# Minibinder variants against a YbaK-domain protein

The target is a YbaK/aminoacyl-tRNA synthetase-associated domain-containing protein from Eubacteriales.

Target sequence: MSNKARVLKHLQALSIPCEVYEHPAVFTMEECLALPYAAPDVTFCKNILLCNRQLTAFYLYVTLPDKPFRTADTSKLLHSSRLSFAPSECLPTMLGLESGSLSPLGLWFDEEKRIQLVFDHDVKREGRIAFHPCDNTATVVFAQEVFWTQVVPTLGHEPIWL

Starting binder: SKYDFTEEEWEDAKEELIDQVKYEMGPRGGPPPKQEKEARKKAEKIWKKFKNPKDLYEYIDENYQ

All structures and binding outcomes here are computed predictions, not measurements.

## Helix 1 and the surrounding contacts

Round 1 combines E16I, D19F and E36Y, and the binder is predicted to be looser than the starting design, which remains the baseline. In that design, E16 on binder helix 1 forms a salt bridge with target R82 and hydrogen bonds to the backbone of target T71 and A72. Binder D19 hydrogen bonds to target T71 and F85, and binder E36, on helix 2, to target S88. The variant cannot be placed reliably, and any of the three lost carboxylates could be responsible.

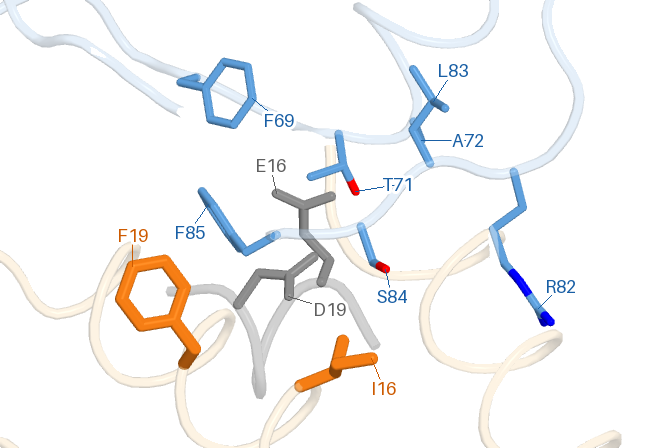
Binder D19F and E16I near target T71, R82 and F85, with old side chains gray, new ones orange and target residues blue. Dashes in these pictures mark polar contacts in a single prediction; the description keeps to bonds found in a majority of the models.

In round 2, the predicted affinity with R28Y roughly equals the baseline's, and the mutation is not kept. The arginine, in the binder's loop, lies against target M29 and hydrogen bonds to the backbone of C45 and G100. Tyrosine instead packs against target M29, C32, C45 and H132, so added packing may offset the lost bonds.

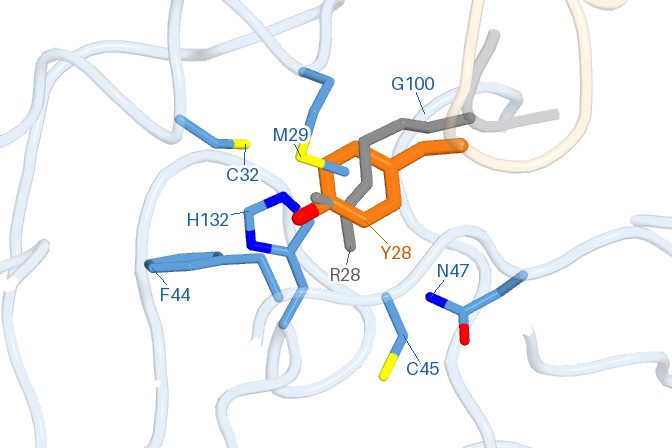
Binder R28Y among target M29, C32, C45 and H132.

In round 3, E16L alone likely makes a looser binder than the baseline. No dependable pose emerges, but leucine's side chain can neither pair with target R82 nor accept hydrogen bonds from the target backbone, which suggests that the glutamate's polar contacts matter.

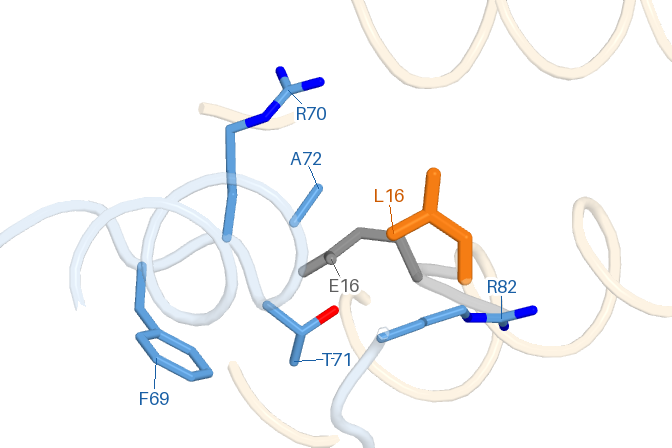
Binder E16L near target T71, A72 and R82.

Round 4 joins E16L with Y23I and P31T, and predicted binding is far looser than the baseline's. Besides the glutamate, the binder loses an aromatic ring that rests against target K46, I48 and F85, and a loop proline beside target S88. The model finds no trustworthy placement, and the two added mutations cannot be judged separately.

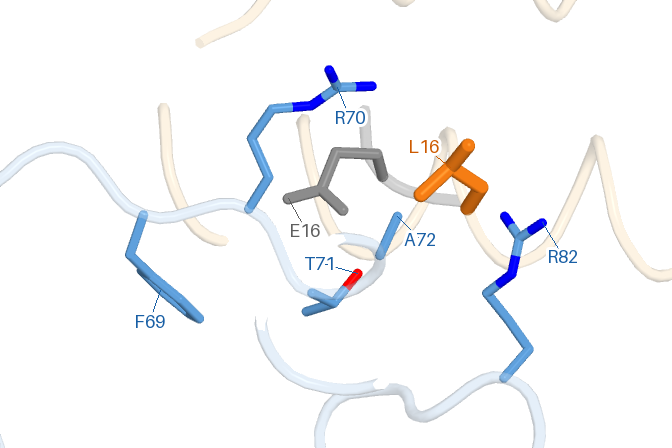
Binder E16L beside target R70, T71 and R82.

In round 5, the expected affinity with E16K, E36S and Q65S falls far below the baseline's. Lysine plausibly meets repulsion from target R70 and R82, although the pose is uncertain. Shortening binder E36 could cost its bonds to target S88, while the binder's terminal Q65 only grazes target P65, P68 and F69 to begin with.

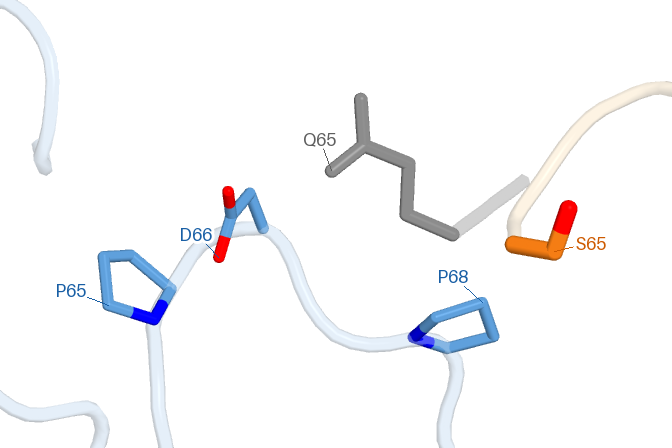
Binder Q65S near target P65, D66 and P68, with the variant laid onto the baseline's pose.

In round 6, D19V and E36Y likely loosen binding relative to the baseline, still the starting design. Valine cannot reproduce the aspartate's hydrogen bonds to target T71 and F85, and tyrosine may fit poorly beside target S88. With no reliable pose, neither explanation can be preferred.

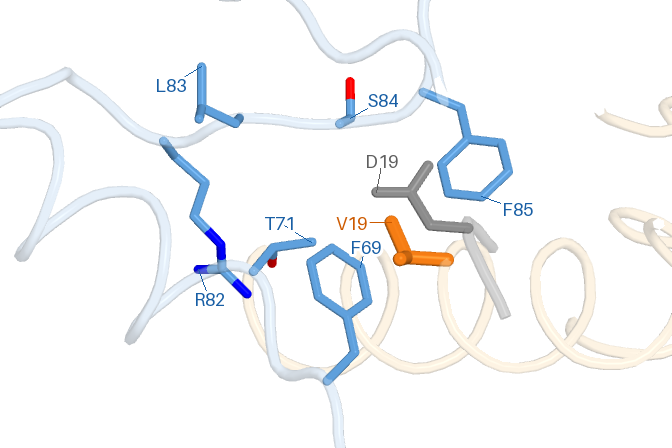
Binder D19V near target T71, S84 and F85.

## The loop beside target F27 and M29

Round 7 introduces P32F, and the binder is predicted to be far tighter than the baseline. The proline only brushes target S88 and S99, whereas phenylalanine settles against target F27, G100 and N136. Burying a large ring beside another aromatic probably explains the gain. The pose also shifts: binder E8 gains a salt bridge with target R53 and binder K22 meets target F85, while binder E16 gives up some contacts. P32F joins the baseline.

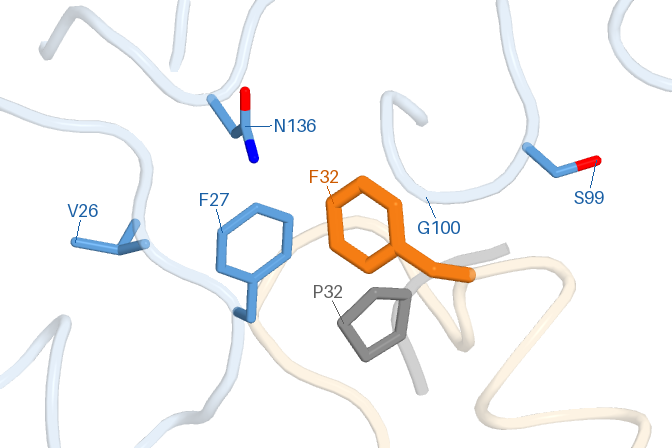
Binder P32F near target F27, G100 and N136, with the old binder laid onto the new pose.

In round 8, the modelled affinity with P27G and R28A far exceeds the baseline's. At binder position 27, proline's packing against target F27 and T28 gives way to hydrogen bonds from glycine's backbone to target F27 and K46. Alanine covers less surface than arginine, but retains contact with target M29 and the backbone bonds to target N47 seen in the shifted pose. A more flexible, less bulky loop may seat its backbone better, though neither mutation is tested alone. Both are carried forward.

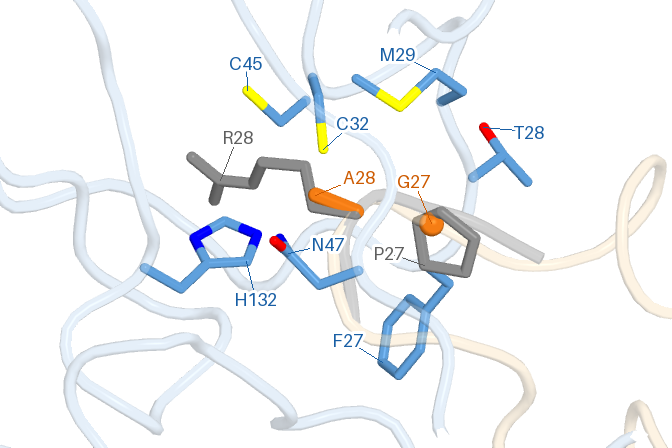
Binder P27G and R28A beside target F27, M29 and N47.

## Helix 1 against target F85

In round 9, K22Y likely makes the binder far looser than the baseline. Both side chains lie against target F85, so the local contacts do not explain the drop. The cost may be indirect, since binder D12 loses its salt bridge with target R82 and binder P31 its backbone bond to target S99.

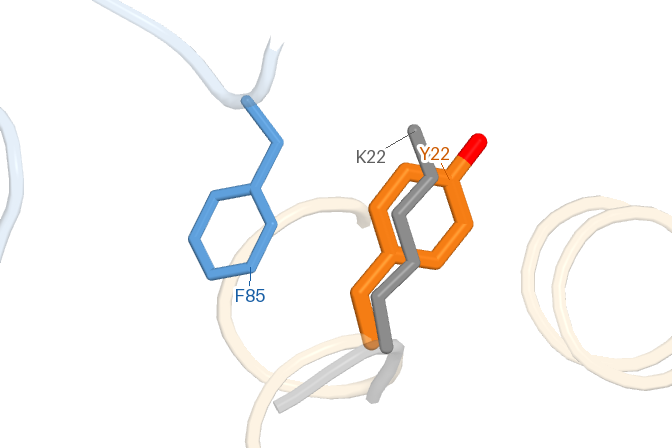
Binder K22Y beside target F85.

Round 10 pairs K22R with I60T, and binding is predicted to be much looser than the baseline's. Arginine stays against target F85 and adds a hydrogen bond to the backbone of A86. On binder helix 3, however, threonine loses isoleucine's hold on target R70, and binder E16 also stops packing there. Poorer packing around this target arginine may outweigh the new bond, but either mutation could contribute.

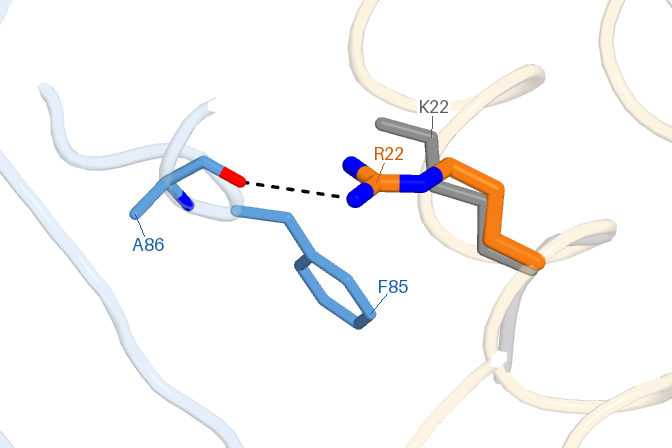
Binder K22R near target F85 and A86.

In round 11, the computed affinity with D19S about matches the baseline's, and aspartate stays. Serine still touches target F85 but loses the hydrogen bond to its backbone and the packing against target T71 and S84. Those contacts appear to add little in this baseline.

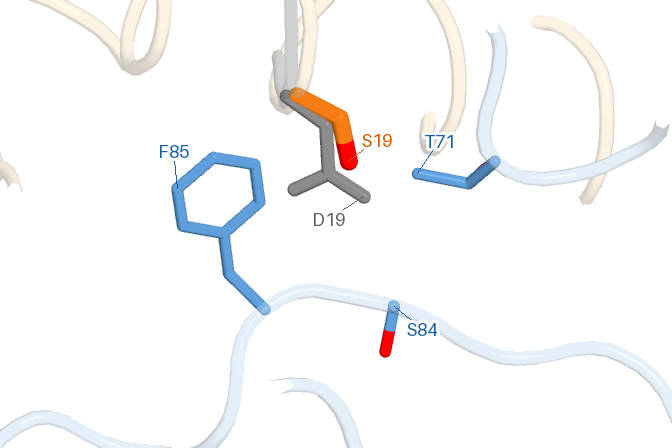
Binder D19S near target T71, S84 and F85.

## The loop and the end of helix 1

In round 12, G27P and A28I likely leave the binder far looser than the baseline. Proline gives up glycine's hydrogen bonds to target F27 and K46, and binder G26 loses its backbone bond to target M29. Isoleucine reaches further, to target C32, F44, C45 and H132. Proline's rigidity and missing amide hydrogen are a plausible cause, though crowding by isoleucine is also possible.

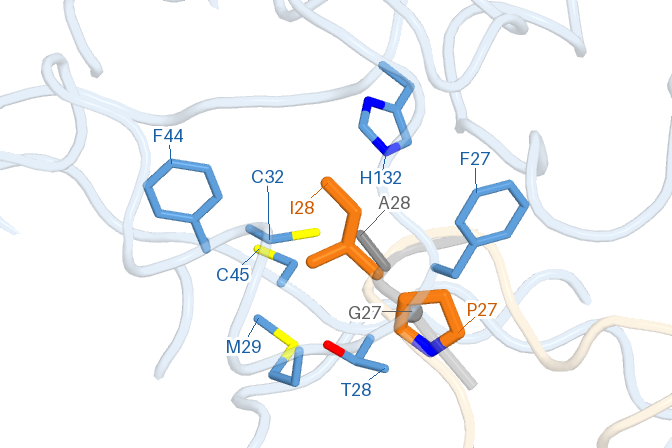
Binder G27P and A28I among target F27, M29, C32 and H132.

Round 13 makes G27V, P31N and Q35N, with predicted binding far looser than the baseline's. Valine touches target F27 without glycine's backbone bonds. Binder N31 bonds to target A86 but loses proline's contacts with target F85, S99 and G100, and the shorter binder N35 no longer reaches the backbone of target F27. Any of these losses may matter.

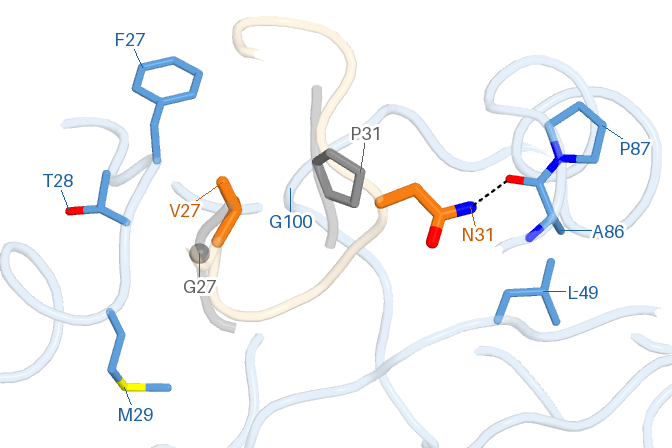
Binder G27V and P31N near target F27, A86 and G100.

In round 14, the predicted affinity with Y23F, A28P and G30N exceeds the baseline's. Without the hydroxyl, binder F23 keeps tyrosine's contacts and adds target T63 and P65, consistent with a largely nonpolar pocket. Binder P28 gains packing against target C32 and H132 while retaining one backbone bond to N47. Where glycine made little contact, binder N30 hydrogen bonds to the backbone of target L49, A86 and G100. The credit cannot be divided, and all three enter the baseline.

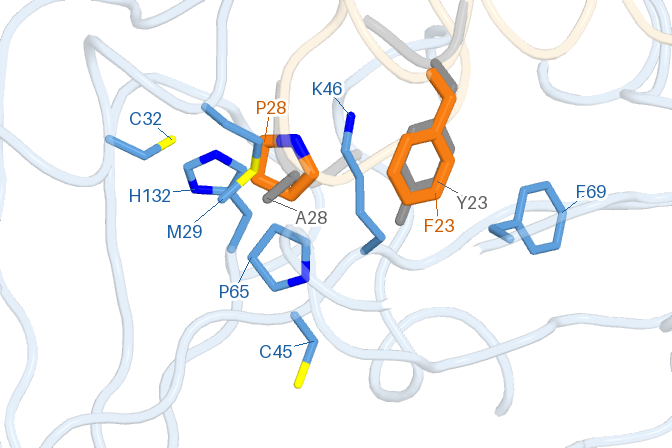
Binder Y23F and A28P near target M29, C32, K46, P65 and H132.

In round 15, K22T and F23W likely make a looser binder than the baseline. Threonine still meets target F85, and tryptophan touches the same residues as phenylalanine, so direct contacts offer little explanation. Binder D12 loses its salt bridge with target R82 and binder N30 its bond to target A86, perhaps reflecting a small displacement.

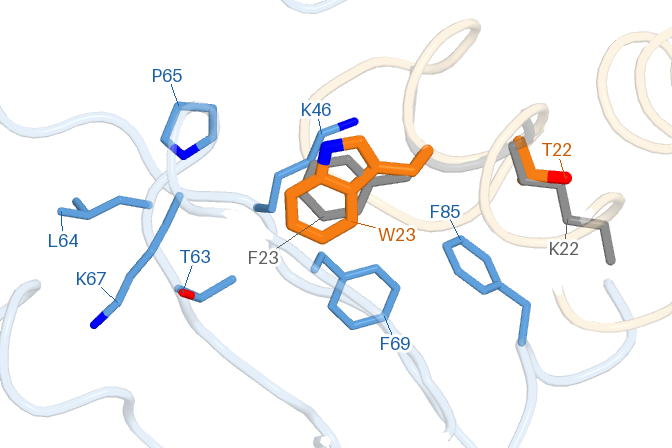
Binder K22T and F23W near target K46, P65, F69 and F85.

## Contacts with target R53, R82 and S88

Round 16 combines D12Q, E36L and Y57W, and the binder is expected to be far looser than the baseline. Neutral glutamine loses the salt bridges to target R53 and R82, and leucine loses the hydrogen bonds to target S88. Binder position 57 hardly meets the target with either ring. The lost polar contacts are the likeliest cause, even though leucine removes a like charge near target E89.

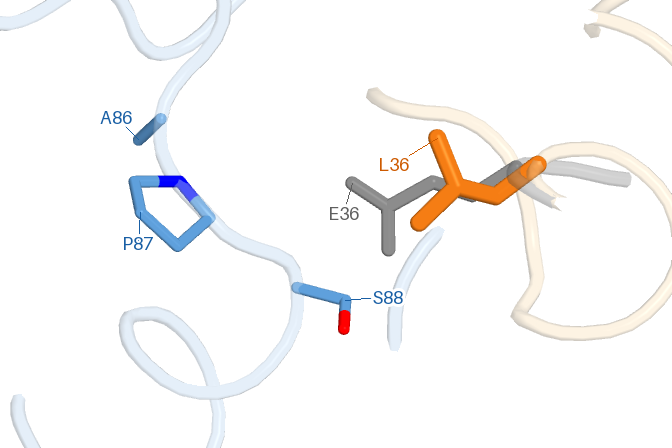
Binder E36L near target A86, P87 and S88.

## The interface as a whole

The best design is the round 14 variant, predicted to bind far more tightly than the start. It differs from the starting sequence by Y23F, P27G, R28P, G30N and P32F.

Final binder: SKYDFTEEEWEDAKEELIDQVKFEMGGPGNPFPKQEKEARKKAEKIWKKFKNPKDLYEYIDENYQ

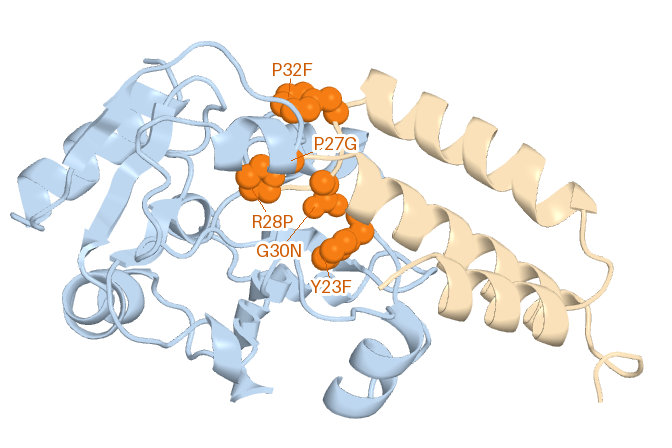
The final complex, with the target pale blue, the binder pale orange and side chains that differ from the start as orange spheres.

In the binder's loop, the predictions favor phenylalanine at 32 against target F27, the clearest gain from a single mutation. They also favor glycine at 27, compact alanine or proline at 28 and asparagine at 30, all hydrogen bonding to the target backbone, although these come from combined mutations.

On the binder's helices, they favor glutamate at 16 facing target R82 and lysine at 22 against target F85. Combined mutations also support aspartate at 12 near the target's arginines, phenylalanine at 23 in the pocket, a hydrogen-bonding side chain at 36 and isoleucine at 60. Binder position 19 tolerates serine.

The predictions argue against a hydrophobic or positive residue at binder position 16, tyrosine at 22 and, less directly, proline or valine at 27. Extra side-chain contact does not reliably make up for lost backbone hydrogen bonds or salt bridges.